# Working Through Mutations in a Nanobody Against an ArsR-Type HTH Protein

The target is the HTH arsR-type domain-containing protein from Candidatus Woesearchaeota archaeon; the binder is a nanobody. Residues are numbered sequentially along each chain.

Target sequence: MVKKVSIWLTLEPLLYSGPKHLAEISRELKKAHTTVRKQLAMFEKMGLVEKKKKGRQTFYRLKRIPLIIDYLTIIEKERLIRKCKKELVLKEIAQHLHSFHNPILVFGSAVNSIKKARDVDLLVVGKFNRREVEILERKLNLKFHVINVKSLKEINESLKKEITKKHLIIQGSEELIKWMIS

Starting nanobody sequence: QVQLVESGGGLVQAGGSLRLSCTASGRTYRPYAMAWFRQAPGKERDRVSAIGWYVDKTWYHDSVKGRFTISRDNAKNTVYLQMNSLKPEDTAVYYCAARRNYDLDDPDGYDYWGQGTQVTVSS

Backbone model:
């Protein structure tokens, strides 16, 4: 049951990046070229992916279609679920943070591994109960680094670029995705 | 452990200028905000200015607006306070402080403090 991999995660290398060659997509996904090509062909038929030939090489990218935010939301949620299956501490963090109802994402080194991260970097939009973070820190024996803003417009371009490149959306996907692609 | 080291204090005539620096060192440290506080003898410590590390936002006490400018160099883990048009009333020990979390507008919750640097403004 746990071994089933969502087809939507095939698009993960293309979420916020420009065109990529099949070989790079396959390498990032750790999947055979033939499998990836077949899955990308399905998304091309759906109108989500376009390909462009440069000489002998084929490059793929996500299309900016009217429903792009909805599709990106699916992919981001699949990413979170998959990572929670791999790392149970992340699952506990996500489940606890859902009760906040704020837009929240994880960024920094904790995206790859909570175990190896010294701190768990969080971006939180809007007011929230800071005591709940302190409780979670004690419960999990972790340290959080919380950047809290009233509006995503307050965040400088350097941090926005860093977050867009590497993140895990916990909650508030539509608002956060709109910000990242704007 | 995070260590904050101030420099740039000294004696200066009224109307003069000084530039304070504060460098953070130690383990990988990513503060939410850094600030300058000052304390004159017999008075409480007051926040002078603050700057967000990842947000483009600054704060200034009314008594220093237009005269002091806070800035940062993230590559050097350093925050600066450019103090112009100095007055004898600016005489104090200036402390660098950092807060790990939350927001810029809250004057409380600075987790790390430097040792301080003396600024003396003679008339």
């Amino acid at each position: 049951m746990v071994k089933k991999v969502s087809i939507w995660l095939t698009l993960e290398p293309l979420l916020y990046s420009g065109p990529k060659h099949l070989a790079e997509i396959s390498r990032e996904l750790k999947k055979a070229h033939t499998t990836v090509r077949k899955q990308l062909a399905m998304f091309e038929k759906m109108g989500l992916v376009e390909k462009k030939k440069k000489g002998r090489q084929t490059f793929y990218r996500l299309k900016r279609i009217p429903l792009i935010i909805d599709y990106l939301t699916i992919i981001e949620k699949e990413r979170l679920i998959r990572k929670c299956k791999k790392e149970l501490v992340l699952k506990e963090i996500a489940q606890h943070l859902h009760s906040f109802h704020n837009p929240i994402l994880v960024f920094g080194s904790a995206v790859n591994s909570i175990k190896k991260a010294r701190d768990v970097d969080l971006l939180v939009v809007g007011k929230f109960n800071r005591r709940e973070v302190e409780i979670l820190e004690r419960k999990l024996n972790l340290k959080f680094h919380v950047i809290n803003v009233k509006s995503l417009k307050e965040i400088n371009e350097s941090l926005k670029k860093e977050i867009t490149k590497k993140h895990l959306i916990i909650q508030g996907s539509e608002e956060l995705i709109k910000w990242m692609i704007s | 452990q995070v260590q904050l080291v101030e420099s740039g204090g000294g004696l200066v005539q009224a109307g003069g200028s000084l530039r304070l620096s504060c460098t953070a060192s130690g383990r990988t440290y990513r503060p939410y905000a850094m600030a300058w506080f000052r304390q004159a003898p017999g008075k409480e410590r007051d926040r002078v200015s603050a700057i967000g590390w990842y947000v483009d936002k600054t704060w200034y006490h009314d008594s220093v607006k237009g005269r002091f400018t806070i800035s940062r160099d993230n590559a050097k883990n350093t925050v600066y306070l450019q103090m112009n048009s100095l007055k004898p009333e600016d005489t104090a020990v200036y402390y660098c402080a950092a807060r790990r979390n939350y927001d810029l507008d809250d004057p409380d919750g600075y987790d790390y403090w430097g040792q301080g640097t003396q600024v003396t403004v003679s008339s």

Every structure and every binding outcome described here was computed, and none was measured in an assay.

## 1. Y54G and L104F

The double change Y54G plus L104F was predicted to help binding by a large margin. The starting nanobody had no reliable modelled placement on the target, so the old contacts of Tyr54, in the second binding loop (CDR2), and Leu104, in the third (CDR3), could not be described. In the mutant, the backbone of Gly54 hydrogen-bonded to the backbone of target Asn156. Phe104 packed against target Gly126, Lys127, Asn148, Val149 and Lys150, and its backbone paired with that of Asn148. With no earlier contacts to compare, the reason for the gain stays open, and the two mutations were not separated. The mutant became the template.

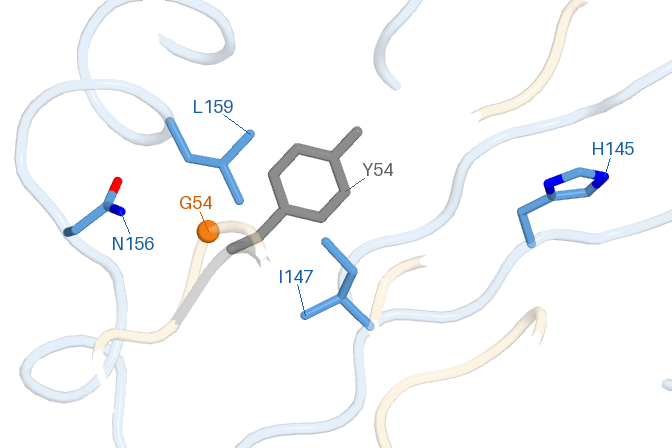
Close-up of Y54G, with the old side chain in gray, the new one in orange and target residues His145, Ile147, Asn156 and Leu159 in blue. Each close-up shows one of several predicted models, with close polar atoms joined by dashes; some don't hold up in repeat predictions, and the text doesn't count them.

## 2. R30K, N101S and D103Y

For the mutations R30K, N101S and D103Y, the predicted binding call was improved relative to the template. In CDR1, Arg30 had formed a salt bridge with target Glu162, and Lys30 made no steady contact. In CDR3, Ser101 did what Asn101 had done, hydrogen-bonding to the backbone of target Val146 and packing on it. Asp103 had formed a salt bridge with target Arg130; Tyr103 instead packed on Phe128, Arg130, Val146 and Asn148. An aromatic ring probably suited this partly hydrophobic patch better than a small charged group, although the gain belongs to the three mutations together. All three were carried forward.

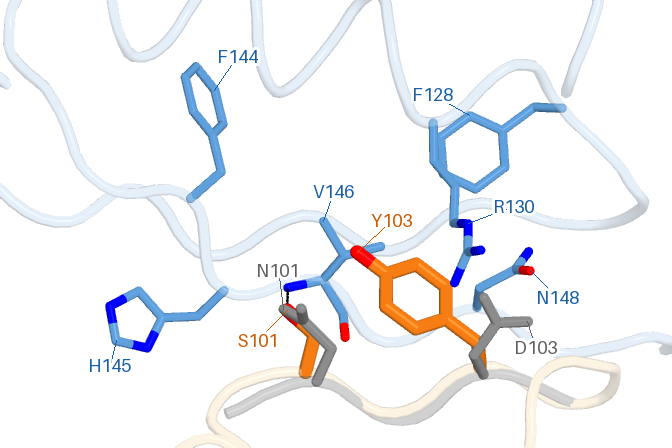
Close-up of N101S and D103Y, with target residues Phe128, Arg130, Phe144, His145, Val146 and Asn148.

## 3. F104L and D106E

The F104L and D106E mutant was predicted to bind less strongly than the template. Leu104 kept most of the packing made by Phe104, losing only Lys127, and its backbone still hydrogen-bonded to target Asn148. The change at position 106, also in CDR3, was sharper: Asp106 had packed on target Arg130 and formed a salt bridge with it, whereas Glu106 made no steady contact. Losing that charge pairing, with nothing seen to replace it, may have contributed. The template stayed as it was.

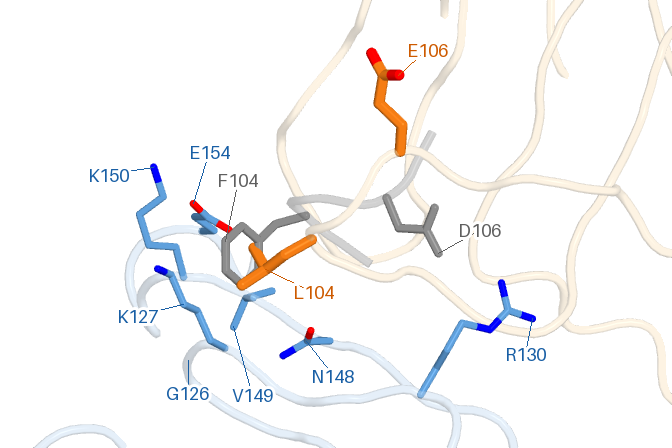
Close-up of F104L and D106E, with target residues Gly126, Lys127, Arg130, Asn148, Val149, Lys150 and Glu154.

## 4. Y29L and Y32F

With Y29L and Y32F, the binder was predicted to hold the target far less tightly. Both positions lie in CDR1. In the template, Tyr29 packed on target His145, while Tyr32 packed on Phe107, Asp121, His145 and Ile147 and hydrogen-bonded to Asp121. The mutant had no dependable modelled pose, so no new contacts could be read. Phenylalanine keeps the ring of Tyr32 but lacks the hydroxyl, so the lost hydrogen bond to Asp121 is a plausible factor. Both mutations were dropped.

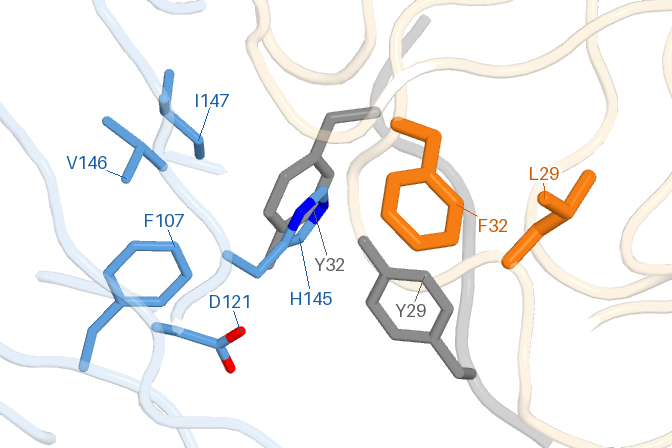
Close-up of Y32F and Y29L, with target residues Phe107, Asp121, His145, Val146 and Ile147.

## 5. D56T and F104A

The D56T and F104A change was predicted to help binding. Asp56, in CDR2, had paired its backbone with that of target Glu154 and had packed on and hydrogen-bonded to Asn156. Thr56 kept the backbone pairing, added a side-chain hydrogen bond to the backbone of Glu154, and packed on both residues. Ala104 gave up most of the packing of Phe104, keeping Val149 and the backbone pairing with Asn148. Elsewhere, the backbones of Lys30 and Arg100 gained hydrogen bonds to His145, and Tyr32 packed on Val146. Removing a negative charge beside Glu154 may have helped, though the effect of F104A was not isolated. Both mutations entered the template.

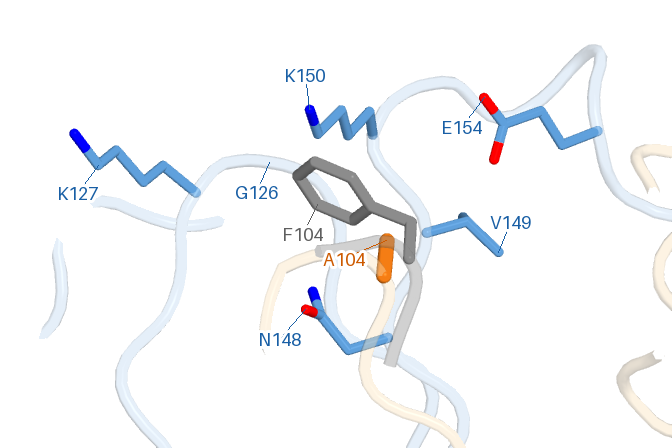
Close-up of F104A, with target residues Gly126, Lys127, Asn148, Val149, Lys150 and Glu154.

## 6. G54V and Y102Q

For the mutations G54V and Y102Q, the predicted binding call was strongly weakened relative to the template. Gly54 had paired its backbone with that of target Asn156. Tyr102, in CDR3, had paired its backbone with those of Val146 and Asn148 while its side chain packed on Asn148. The mutant's pose was too uncertain to show what replaced these contacts. Glutamine has no aromatic ring to restore the packing of Tyr102, which may be part of the reason. The template was kept.

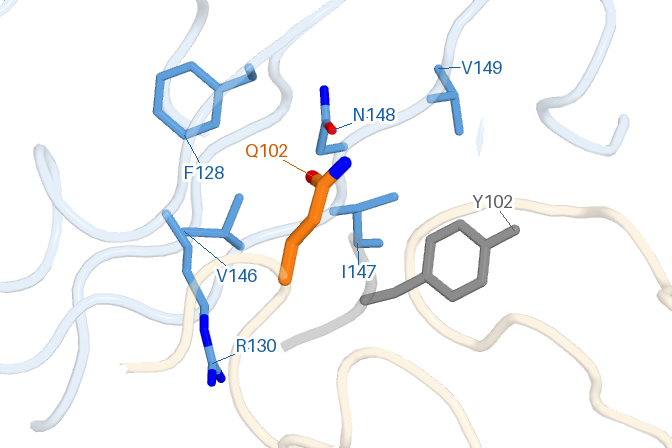
Close-up of Y102Q, laid onto the earlier design's pose, with target residues Phe128, Arg130, Val146, Ile147, Asn148 and Val149.

## 7. D106W

The D106W mutant was predicted to bind more strongly than the template. Asp106 had packed on and formed a salt bridge with target Arg130, and Trp106 made no steady contact with the target. The neighboring Asp105 took up a salt bridge with Arg130, and the backbone of Ala104 gained a further hydrogen bond to Asn148. Tyr32 now packed on Asp121 but no longer on Val146, Lys30 lost its bond to His145, and Val55 lost its packing on Val149. The replacement salt bridge may explain why losing Asp106 was tolerated, but the contacts do not account clearly for the gain. Trp106 was carried forward.

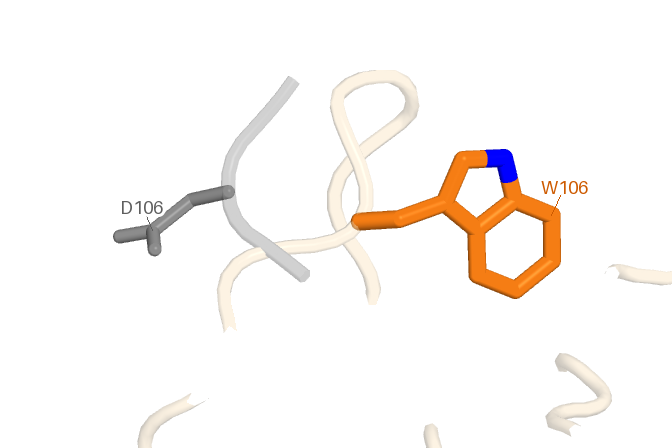
Close-up of D106W, with the old binder laid onto the new pose and no target residue near enough to be drawn.

## 8. G54S, Y102M and Y103F

With G54S, Y102M and Y103F, the binder was predicted to hold the target far less tightly. In the template, the backbone of Gly54 paired with that of target Asn156, Tyr102 packed on Asn148, and Tyr103 packed on Phe128, Arg130, Val146 and Asn148. No trustworthy pose emerged for the mutant. Methionine lacks the aromatic ring of Tyr102, a possible contributor, but the three mutations cannot be told apart. None was kept.

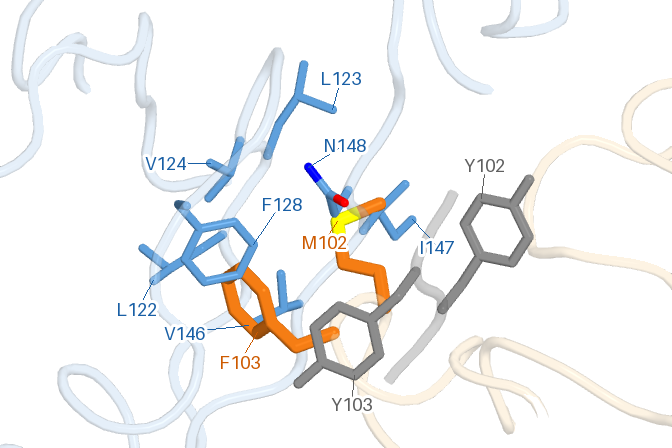
Close-up of Y103F and Y102M, laid onto the earlier design's pose, with target residues Leu122, Leu123, Val124, Phe128, Val146, Ile147 and Asn148.

## 9. S101M, Y102L and Y103R

The S101M, Y102L and Y103R change was predicted to hurt binding badly. These three CDR3 neighbors all faced the target: Ser101 hydrogen-bonded through its side chain to the backbone of Val146, Tyr102 packed on Asn148, and Tyr103 packed on a patch that included Arg130. The mutant's contacts could not be read with confidence. Arg103 would have brought a positive charge toward the positive Arg130, which may have counted against it. The template was unchanged.

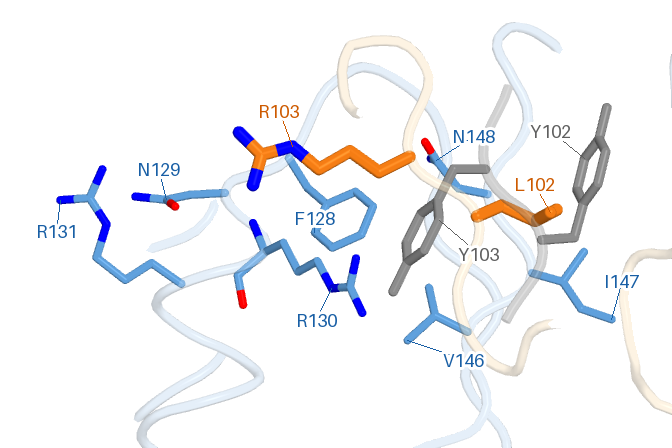
Close-up of Y103R and Y102L, with target residues Phe128, Asn129, Arg130, Arg131, Val146, Ile147 and Asn148.

## 10. Y29L, G54W and P107L

For the mutations Y29L, G54W and P107L, the predicted binding call was strongly weakened relative to the template. Tyr29 had packed on target His145, Gly54 had paired its backbone with that of Asn156, and Pro107, in CDR3, had only brushed Arg130. The model offered no secure pose for the mutant. Replacing the aromatic Tyr29 with leucine may have cost favorable packing on His145, but the loss cannot be assigned to one mutation. All three were discarded.

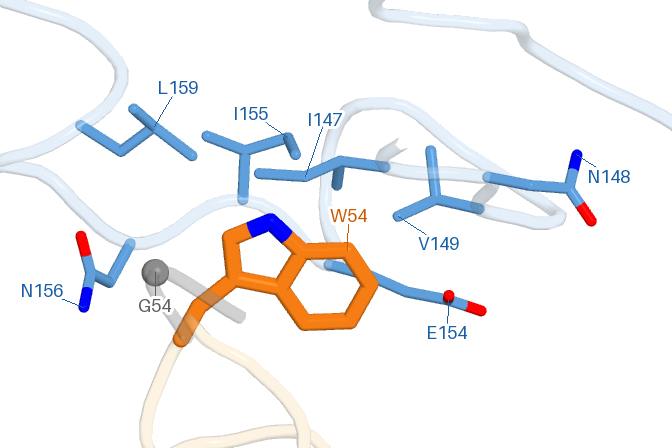
Close-up of G54W, laid onto the earlier design's pose, with target residues Ile147, Asn148, Val149, Glu154, Ile155, Asn156 and Leu159.

## 11. T56L

The T56L mutant was predicted to bind much less strongly than the template. Thr56 had paired its backbone with that of target Glu154, hydrogen-bonded to the same backbone through its side chain, and packed on Asn156. The mutant had no reliable pose. Leucine cannot make the side-chain hydrogen bond, a likely reason for the loss. As the only mutation, T56L can be held responsible for the predicted drop. Thr56 was retained.

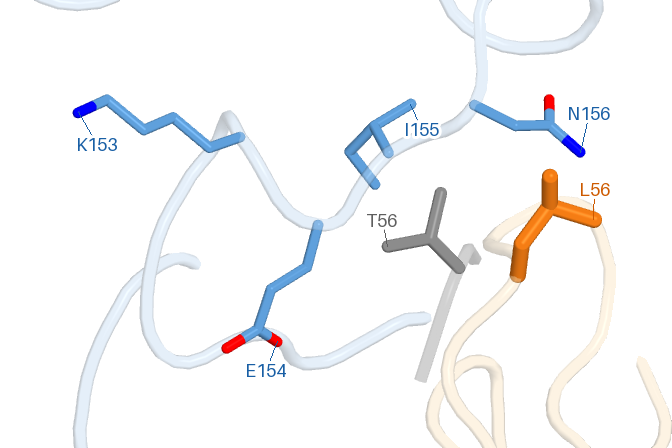
Close-up of T56L, laid onto the earlier design's pose, with target residues Lys153, Glu154, Ile155 and Asn156.

## 12. T28S, T56S and Y102G

With T28S, T56S and Y102G, the binder was predicted to hold the target far less tightly. Position 28, in CDR1, mattered little by contact, shifting from a light touch on target Asp119 to one on Arg118. Ser56 kept its backbone pairing with Glu154 but lost the side-chain hydrogen bond and the packing on Asn156. Gly102 kept both backbone pairings, with Val146 and Asn148, but not the packing. Tyr29 lost His145, and Tyr32 lost Phe107 and its hydrogen bond to Asp121. New contacts from Val55 to Glu154, Arg100 to His145 and Trp106 to Arg130 did not compensate. Glycine's lack of a side chain may have contributed. The template stood.

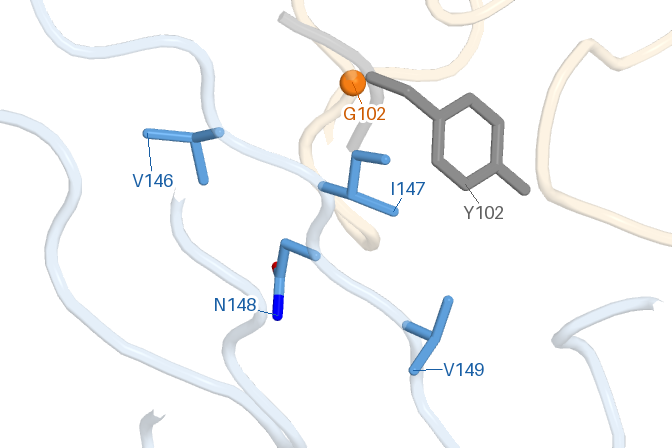
Close-up of Y102G, with target residues Val146, Ile147, Asn148 and Val149.

## 13. V55S

The V55S change was predicted to hurt binding badly. Val55, in CDR2, had made only light contact with target Ile147, Val149, Glu154, Ile155 and Asn156, and the mutant had no dependable pose. Serine is smaller and more polar, so it probably suited the hydrophobic members of that group less well. Such light contacts alone do not explain so large a drop. Val55 was kept.

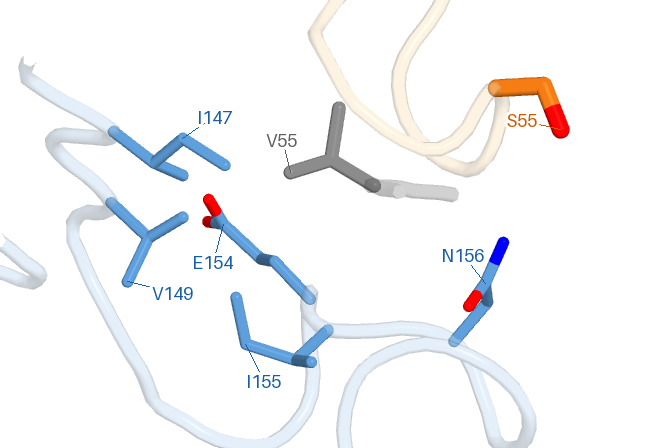
Close-up of V55S, laid onto the earlier design's pose, with target residues Ile147, Val149, Glu154, Ile155 and Asn156.

## 14. R100Y and Y103I

For the mutations R100Y and Y103I, the predicted binding call was strongly weakened relative to the template. Arg100, in CDR3, had formed a salt bridge with target Glu137, hydrogen-bonded through its side chain to the backbone of Phe144, and packed on His145, despite the like charge of nearby Lys143. Tyr103 had packed on Phe128, Arg130, Val146 and Asn148. The new contacts could not be established. Tyrosine carries no positive charge to pair with Glu137, a plausible part of the loss. Neither mutation was adopted.

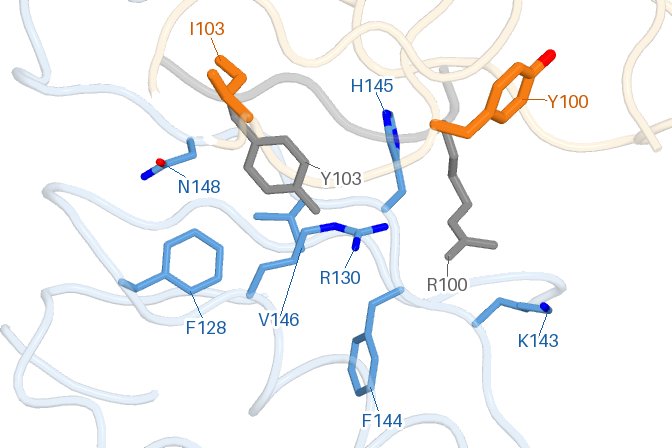
Close-up of R100Y and Y103I, with target residues Phe128, Arg130, Lys143, Phe144, His145, Val146 and Asn148.

## 15. Y32W, G54Y and P107W

The Y32W, G54Y and P107W mutant was predicted to bind much less strongly than the template. Tyr32 had packed on target Phe107, Asp121, His145 and Ile147 and hydrogen-bonded to Asp121; Gly54 had paired with Asn156 through its backbone; Pro107 had touched Arg130 lightly. The mutant's pose was not reliable. Tryptophan is aromatic but bulkier and lacks tyrosine's hydroxyl, which may have mattered at position 32. The template was retained.

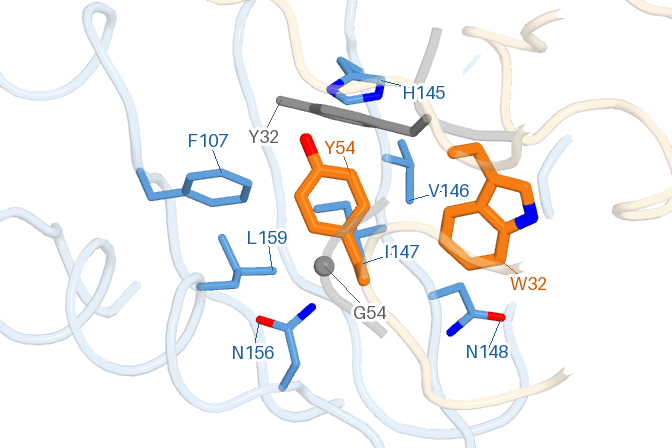
Close-up of Y32W and G54Y, with target residues Phe107, His145, Val146, Ile147, Asn148, Asn156 and Leu159.

## 16. G54Y and Y103D

With G54Y and Y103D, the binder was predicted to hold the target far less tightly. Tyr54 packed on target Ile147 and Leu159 and kept the backbone pairing with Asn156. Asp103 formed a salt bridge with Arg130 but lost the packing of Tyr103 on Phe128, Val146 and Asn148. Val55 gained Glu154, and Tyr102 gained Ile147 and Val149, while Tyr29 lost His145, Tyr32 lost its packing on Asp121, and Ala104 lost one hydrogen bond to Asn148. The missing aromatic surface at position 103 may have outweighed the new salt bridge. The mutations were not kept.

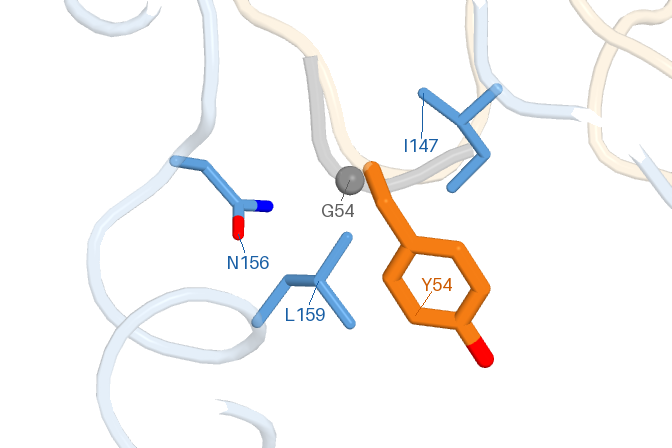
Close-up of G54Y, with target residues Ile147, Asn156 and Leu159.

## The final design

The best design was the mutant from trial 7, predicted to bind far better than the starting nanobody. It combined R30K, Y54G, D56T, N101S, D103Y, L104A and D106W.

Final nanobody sequence: QVQLVESGGGLVQAGGSLRLSCTASGRTYKPYAMAWFRQAPGKERDRVSAIGWGVTKTWYHDSVKGRFTISRDNAKNTVYLQMNSLKPEDTAVYYCAARRSYYADWPDGYDYWGQGTQVTVSS

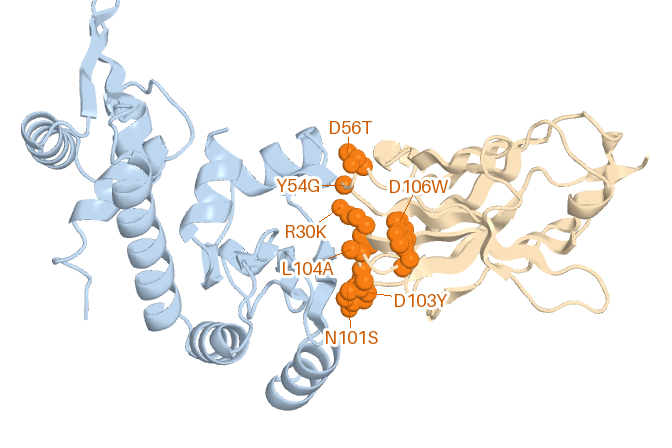
The whole final complex, with the target in pale blue, the binder in pale orange and the side chains that differ from the start as orange spheres.

## What this target wants from a binder

The predictions favor a binder that lays CDR3 along the target strand from His145 to Val149, with CDR1 and CDR2 at its flanks.

In CDR3, they favor tyrosine at 102 and 103. Every replacement of either tyrosine was predicted to be far worse, though always alongside other mutations. Arg100 suits acidic Glu137, and Ser101 can hydrogen-bond to the backbone of Val146. Alanine at 104 sufficed in the best design, so a large side chain there seems unnecessary. An acidic residue near Arg130 looks useful, and Asp105 fills that role once Trp106 is present; why tryptophan helps at 106 remains unclear.

In CDR2, the clearest evidence comes from single mutations: position 56 favors threonine, whose side chain hydrogen-bonds to the backbone of Glu154, over greasy leucine, and position 55 favors valine over polar serine. Glycine is the safer choice at 54, since valine, serine, tryptophan and tyrosine all appeared in mutants predicted to be much weaker, but none was tested alone. Trp53, packed on Ile147 and Leu159, and Lys57, packed on Glu154, were never varied.

In CDR1, Tyr32 offers both a ring and a hydroxyl for Asp121, and Tyr29 packs on His145. Changes at both are best avoided, with the caution that they too were tested only in combination.